Side-chain replacements in a minibinder against an EthD domain-containing protein

An aspartate, set beside a methionine on a short helix, marks one end of the site addressed here on an EthD domain-containing protein from a Gammaproteobacteria bacterium. The site also includes loops and a second helix bearing both aliphatic side chains and arginines. All structures and outcomes are predictions, with no measured affinity behind them.

Target sequence: MAKYLFLAFTNPRSAAQEDEFNQWYTQNHVVDVLNVPGFVSARRFRLAPAQFPLADQAHTLRYLALYEMETDDPAATLREVVARVGTADMQYINAFDMDTLQASLFEEIMPLVQAREVQRPPRT

Starting binder, 88 residues: EKYKAKTYDMTLGMFPLQLFKLNEDGSSEMVVFIRQPLETEEEKENAELMLELVKKLGKEISEEGLQKIIDVAKEKGMDVPDYYKNKR

The two are predicted to dock like this:
Amino acid sequence: MAKYLFLAFTNPRSAAQEDEFNQWYTQNHVVDVLNVPGFVSARRFRLAPAQFPLADQAHTLRYLALYEMETDDPAATLREVVARVGTADMQYINAFDMDTLQASLFEEIMPLVQAREVQRPPRT
Amino acid sequence: EKYKAKTYDMTLGMFPLQLFKLNEDGSSEMVVFIRQPLETEEEKENAELMLELVKKLGKEISEEGLQKIIDVAKEKGMDVPDYYKNKR
Repeated sequence: MAKYLFLAFTNPRSAAQEDEFNQWYTQNHVVDVLNVPGFVSARRFRLAPAQFPLADQAHTLRYLALYEMETDDPAATLREVVARVGTADMQYINAFDMDTLQASLFEEIMPLVQAREVQRPPRT
Repeated sequence: EKYKAKTYDMTLGMFPLQLFKLNEDGSSEMVVFIRQPLETEEEKENAELMLELVKKLGKEISEEGLQKIIDVAKEKGMDVPDYYKNKR
């Protein structure tokens, strides 16, 4: 089976709903996504205050859900996610801004490498 | 009430169509999510018919326009689940 990262960049619908958005996402939505066959793990992140200064980019999406996905048919796996959206298997709340959601699937091209596994020769 | 449609490339082998309610504060919320496989020629023709209807209705869709989209989707056998039906 091939390995992928499915990245969902999201915002709460309003500042007042941000806590509700985060609580629902972590406690409910992540589980609904992981229940789709092919999804194997999930982590969530918030846009950090410190950003890389050598890239001109707008940071309009403040949250990231990162899912590891392992499947022989990624299109079919993603179609199942789409089929579940808004059903009993994957219910959404008003605090989630569906209109600005952006998502991408990335195929793994290098296995995980830990920093301590790669060492540079001593310099003089 | 005013609405907008959001359409996508059909490269996943599925036709998705989202309908959003436009709020006066500039926010929007999805109220209908229409979807259909794209496996048969009839399914592809129905998706094209729906895209043409959405295009003709324009950027701000009236309540009557929304109802027409829903009616056509149901007539063509597309999946039209209520997005927030269990919310109430």

Every replacement is made in the binder. Each candidate is built from, and compared with, the best design so far, called the incumbent.

(1) Glycine in place of Met14, lysine in place of Glu29 and leucine in place of Arg35 are strongly disfavored by the calculation. In the incumbent, Met14 rests on target Arg79 and Val82, Glu29 hydrogen-bonds to target Asn94, and Arg35 donates hydrogen bonds to the backbone of target Val82 and Val85. Glycine offers no side chain and leucine no side-chain donor, which may be why the candidate cannot be placed reliably.

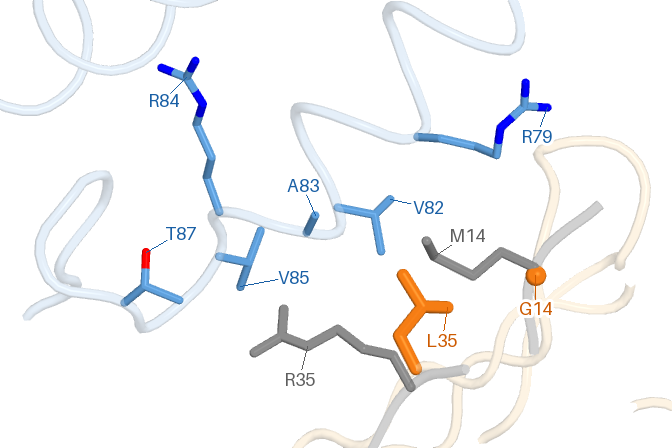
Leucine for Arg35 and glycine for Met14, laid onto the incumbent's pose near target Arg79, Val82 and Val85, with old side chains gray, new ones orange and target residues blue. The close-ups each come from a single predicted structure, whose polar contacts are dashed; some don't hold up in repeat predictions, and the text doesn't count them.

(2) Tryptophan in place of Gly13, with tyrosine in place of both Phe20 and Asn23, is expected to hurt greatly. Trp13 spreads over target Ala75, Leu78 and Arg79, while binder Leu12 loses Ala75, suggesting that the ring competes with its neighbor. Tyr20 keeps the contacts with target Met98 and Asp99, and Tyr23 only grazes target Arg13. These shifts do not readily explain so large a loss.

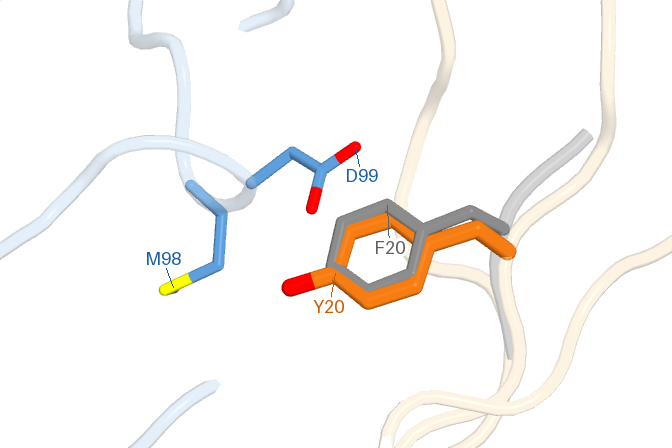
Tyrosine for Phe20, with target Met98 and Asp99.

(3) The candidate with glutamate in place of Lys4, arginine in place of Ser27 and valine in place of Ser28 is far inferior by the score. Target Asp99 normally receives a salt bridge from Lys4 and a hydrogen bond from Ser28. Glutamate would set like charges together and valine lacks the hydroxyl, although no dependable complex emerges to confirm this.

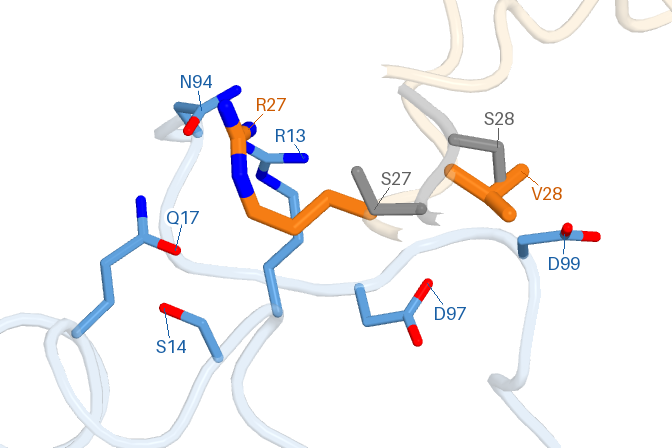
Valine for Ser28 and arginine for Ser27, laid onto the incumbent's pose near target Arg13, Asn94 and Asp99.

(4) Isoleucine in place of Lys6, leucine in place of Met14 and glutamine in place of Asn86 are expected to hurt badly, and the docking becomes uncertain. Lys6 engages both the carboxylate and the backbone of target Asp99, which an aliphatic side chain cannot do. That is a plausible cause, but the accompanying replacements may contribute.

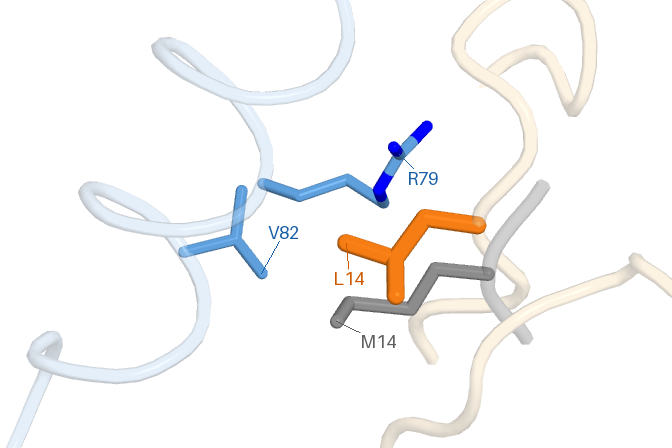
Leucine for Met14, with target Arg79 and Val82.

(5) The calculation heavily disfavors tyrosine in place of both Met14 and Phe20, together with arginine in place of Met30. Phe20 and Met30 both lie against target Met98, so arginine would bring a charge into a nonpolar contact. Tyr14 also adds bulk beside target Val82. With the orientation unresolved, both explanations are tentative.

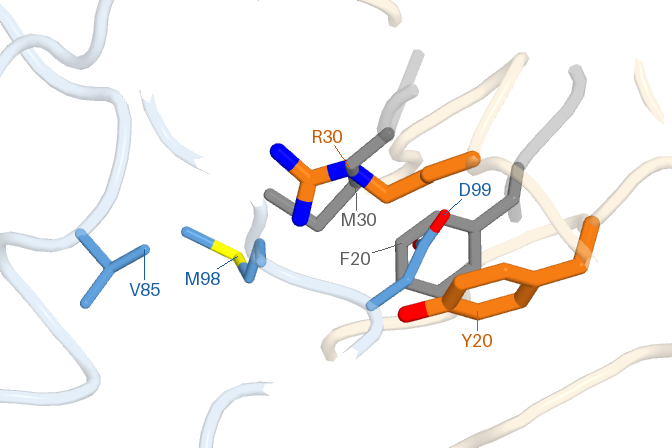
Tyrosine for Phe20 and arginine for Met30, with target Val85, Met98 and Asp99.

(6) With phenylalanine in place of Met30, glutamate in place of Phe33 and asparagine in place of Lys87, the candidate is markedly inferior by the score. No credible pose is found. Phe33 covers target Val82 and Val85, where a carboxylate would be costly to bury, and a rigid ring at binder position 30 may fit target Met98 less well than flexible methionine.

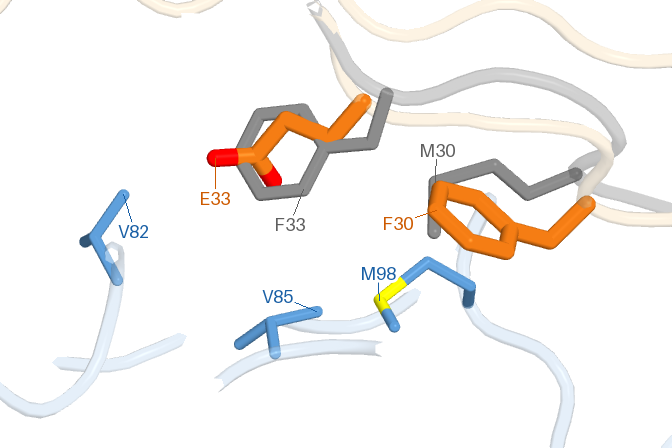
Phenylalanine for Met30 and glutamate for Phe33, laid onto the incumbent's pose near target Val82, Val85 and Met98.

(7) Isoleucine in place of Met14, asparagine in place of Phe33 and lysine in place of Arg35 are strongly disfavored by the calculation, which settles on no trustworthy complex. All three original side chains meet target Val82. Lysine retains a charged donor, so the likelier liabilities are the small polar amide at position 33 and the branched side chain at position 14.

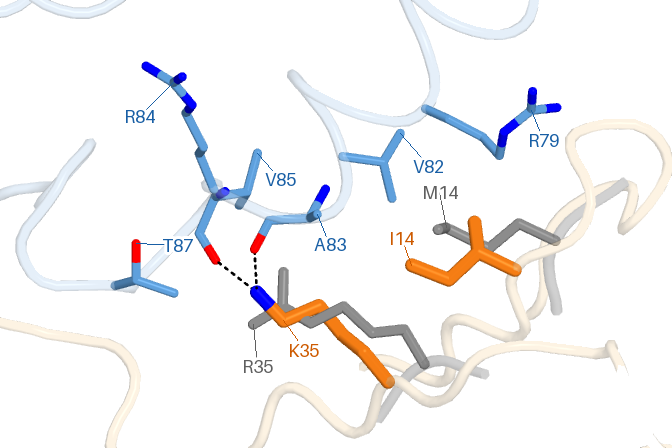
Lysine for Arg35 and isoleucine for Met14, with target Arg79, Val82, Ala83 and Val85.

(8) Threonine in place of Met30, phenylalanine in place of Arg35 and tyrosine in place of Asn86 are expected to hurt severely. The binder's placement is again doubtful. Threonine may be too short to reach target Met98, and a phenyl ring cannot hydrogen-bond to the backbone carbonyls at the end of the target helix.

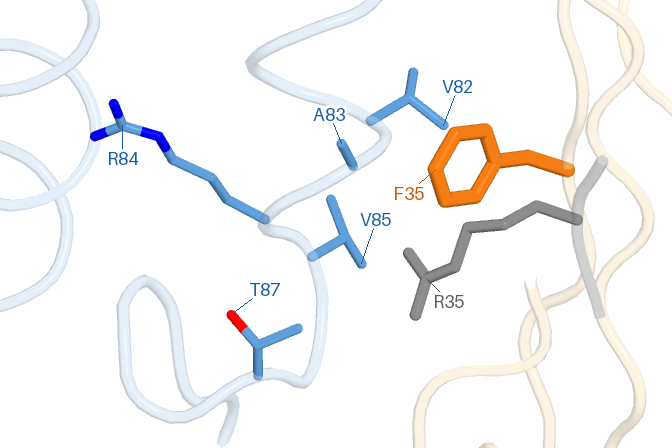
Phenylalanine for Arg35, with target Val82, Ala83 and Val85.

(9) Proline in place of Met30, glutamine in place of Phe33 and lysine in place of Asn86 give a candidate far inferior by the score, without a well-defined interface. The first two alter the same binder strand and remove its nonpolar contacts with target Met98, Val82 and Val85. Proline, lacking a backbone NH, could also disturb the sheet.

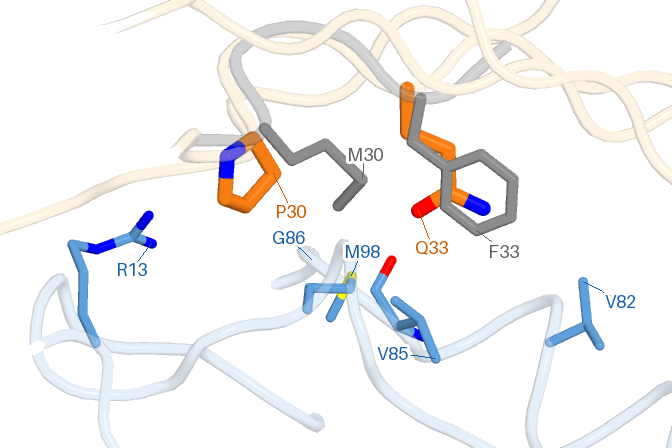
Glutamine for Phe33 and proline for Met30, with target Val82, Val85 and Met98.

(10) The combination of glycine in place of Leu12, threonine in place of Glu29 and isoleucine in place of Phe33 is sharply disfavored by the calculation. Gly12 keeps the backbone hydrogen bond to target Arg79 but gives up the packing against Ala75, Leu78 and Arg79. Ile33 reaches target Val85 but not Val82, and Thr29 trades the bond to target Asn94 for contact with target Arg13. Reduced nonpolar coverage of the helix probably accounts for much of the loss.

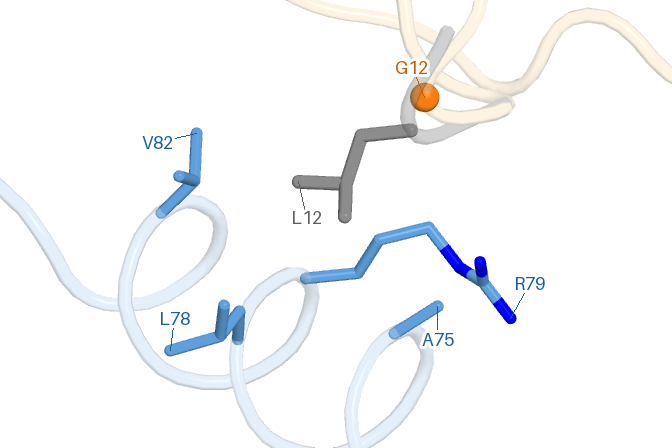
Glycine for Leu12, with target Ala75, Leu78, Arg79 and Val82.

(11) Threonine in place of Met14, tyrosine in place of Phe20 and asparagine in place of Tyr84 leave the score essentially unchanged, and the incumbent stands. Thr14 retains target Arg79 but not Val82, Tyr20 still meets target Met98 and Asp99, and Asn84 merely brushes target Tyr92. The trimmed contacts appear dispensable here, and Tyr20 looks an unlikely sole cause of the losses in candidates 2 and 5.

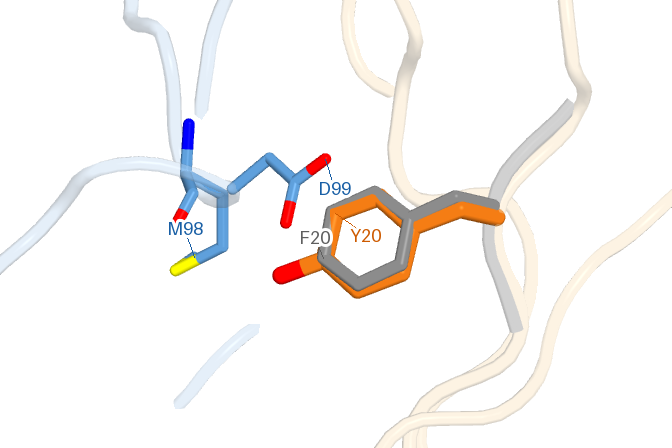
Tyrosine for Phe20, with target Met98 and Asp99.

(12) Tyrosine in place of Leu12, histidine in place of Tyr83 and arginine in place of Tyr84 are expected to hurt considerably. Binder Tyr83 lies across target Gly86, Tyr92 and Met98, whereas His83 hardly reaches Gly86, and binder Arg84 finds no stable partner. Tyr12 keeps its backbone bond but stops packing against target Arg79. Binder Met14 and Arg35 also lose packing, suggesting that the interface loosens at both ends.

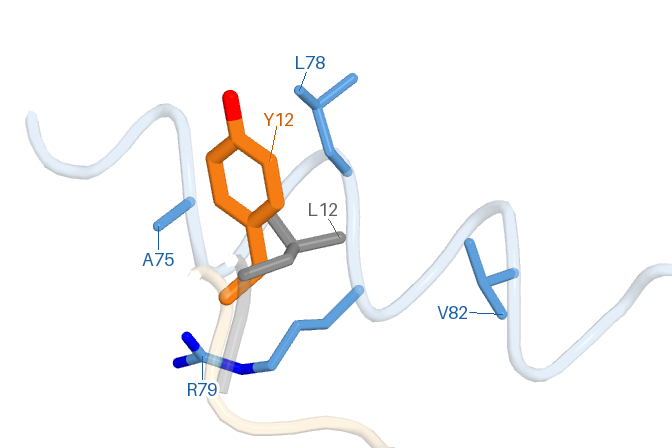
Tyrosine for Leu12, with target Ala75, Leu78, Arg79 and Val82.

(13) Aspartate in place of Glu39, isoleucine in place of Pro81 and phenylalanine in place of Tyr83 are clearly favored by the calculation, and this candidate becomes the incumbent. Ile81 meets target Gly86, which proline did not steadily contact. Phe83 keeps the tyrosine's partners and adds target Val85, while binder Tyr84 gains target Asn94. Asp39 makes no lasting contact. Closer nonpolar packing around the exposed glycine may explain the gain, though no replacement is tested alone.

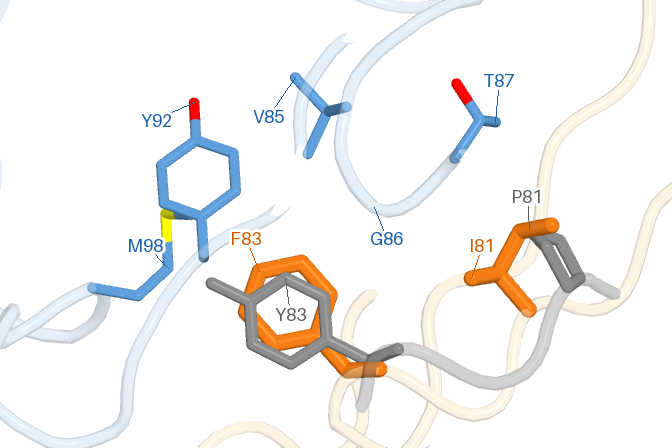
Phenylalanine for Tyr83 and isoleucine for Pro81, with target Val85, Gly86, Tyr92 and Met98.

(14) The calculation is roughly indifferent to threonine in place of Leu12, lysine in place of Arg35 and glutamate in place of Asp79, so none is kept. Lys35 bonds to the backbone of target Val82 as well as Ala83 and Val85, and binder Asp39 gains a salt bridge to target Arg79. Thr12 touches that arginine but loses its backbone bond to it, along with target Ala75 and Leu78. Glu79 only skims target Thr87. Gains and losses may cancel.

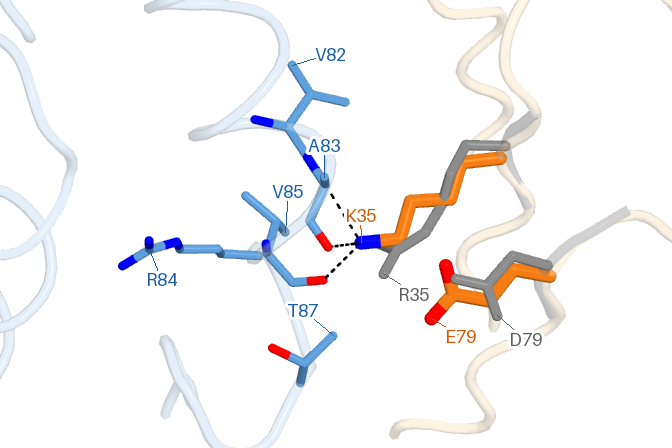
Lysine for Arg35 and glutamate for Asp79, with target Val82, Ala83, Val85 and Thr87.

(15) Lysine in place of Phe20, alanine in place of Phe83 and tryptophan in place of Tyr84 are expected to hurt greatly, leaving no reliable pose. Both phenylalanines contact target Met98, which would now face a charged side chain and a much smaller one. Tryptophan also lacks the hydroxyl of Tyr84, a residue that hydrogen-bonds to target Arg13 in this incumbent.

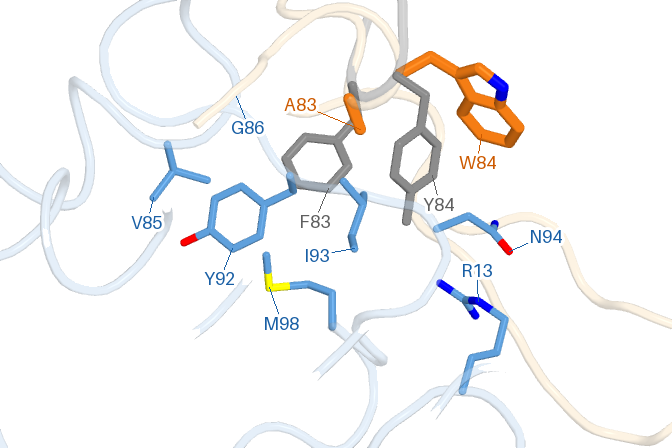
Tryptophan for Tyr84 and alanine for Phe83, laid onto the incumbent's pose near target Arg13, Gly86, Tyr92 and Met98.

(16) A candidate carrying glutamate in place of Lys6, arginine in place of Ser28 and asparagine in place of Tyr84 is much inferior by the score. Its position on the target is uncertain. Glu6 would repel target Asp99, while Arg28 puts a bulky cation near target Arg13 where a small serine bonded to Asp99. Asn84 is less suspect, having been tolerated in candidate 11, albeit on the earlier design.

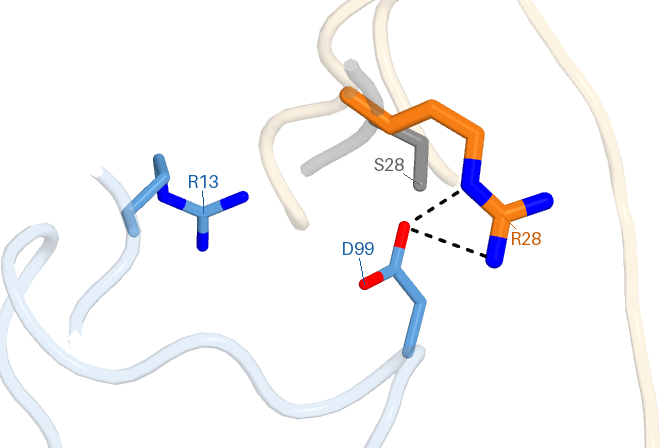
Arginine for Ser28, with target Arg13 and Asp99.

(17) Isoleucine in place of Lys4, tryptophan in place of Phe83 and glutamate in place of Asn86 are strongly disfavored by the calculation. No convincing arrangement is obtained. Isoleucine cannot form the salt bridge to target Asp99, and tryptophan may be too large for the space between target Gly86, Tyr92 and Met98. Glutamate could also forfeit the hydrogen bond that binder Asn86 now makes to the backbone of target Gly86.

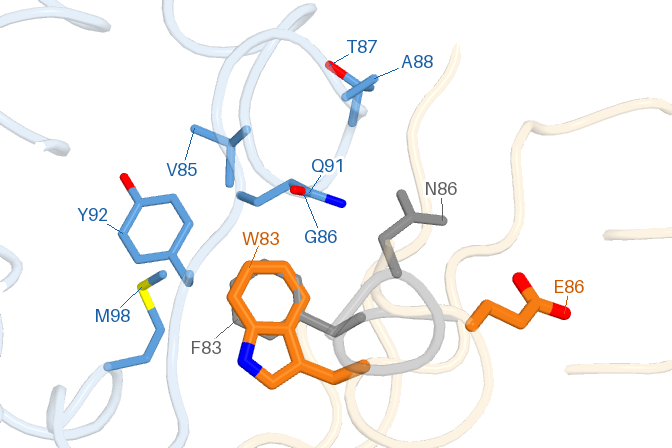
Tryptophan for Phe83 and glutamate for Asn86, with target Gly86, Tyr92 and Met98.

(18) Methionine in place of Gln18, lysine in place of Arg35 and aspartate in place of Pro37 are plainly superior by the score and are carried forward. Met18 settles against target Met98, which glutamine scarcely reached, and Asp37 forms a new salt bridge with target Arg79. Lys35 again adds the backbone of target Val82. Binder Glu29 gains a salt bridge to target Arg13, though Phe83 loses target Val85 and Met98. Added nonpolar contact and charge pairing plausibly outweigh the losses, but individual contributions are unresolved.

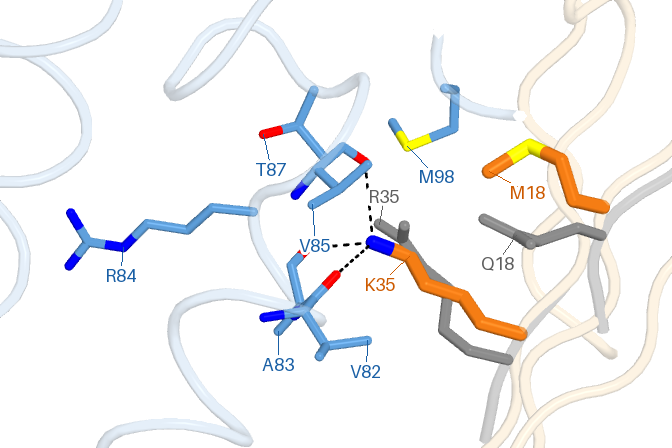
Lysine for Arg35 and methionine for Gln18, with target Val82, Ala83, Val85 and Met98.

Candidate 18 is the best design overall, far superior to the start by the score and with a confidently predicted interface. It carries Met18, Lys35, Asp37, Asp39, Ile81 and Phe83.

Final sequence: EKYKAKTYDMTLGMFPLMLFKLNEDGSSEMVVFIKQDLDTEEEKENAELMLELVKKLGKEISEEGLQKIIDVAKEKGMDVIDFYKNKR

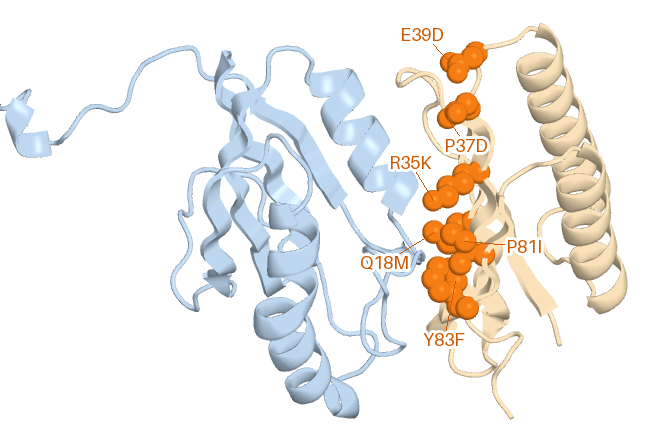
The whole final complex, with the target pale blue, the binder pale orange and side chains that differ from the start as orange spheres.

The predictions favor a nonpolar center bordered by matched charges, although replacements were always tested in groups. Target Asp99 is best served by binder Lys4, Lys6 and Ser28, and every candidate altering any of them fares far worse. Target Met98 suits methionines at binder positions 18 and 30 and an aromatic ring at 20. Target Val85 suits Phe33, and target Gly86 suits Ile81 and Phe83.

Along the target helix, the calculation favors Leu12 and Met14, with threonine tolerated at either in the combinations tried. It also favors a long cationic donor at binder position 35 for the exposed backbone, acids at 37 and 39 for target Arg79, and Glu29 for target Arg13. The patterns to avoid, as predicted, are acids facing target Asp99, charged or polar side chains at binder positions 30 and 33, glycine at 12 or 14, a nonpolar residue at 35, and a side chain at 83 much smaller or larger than phenylalanine.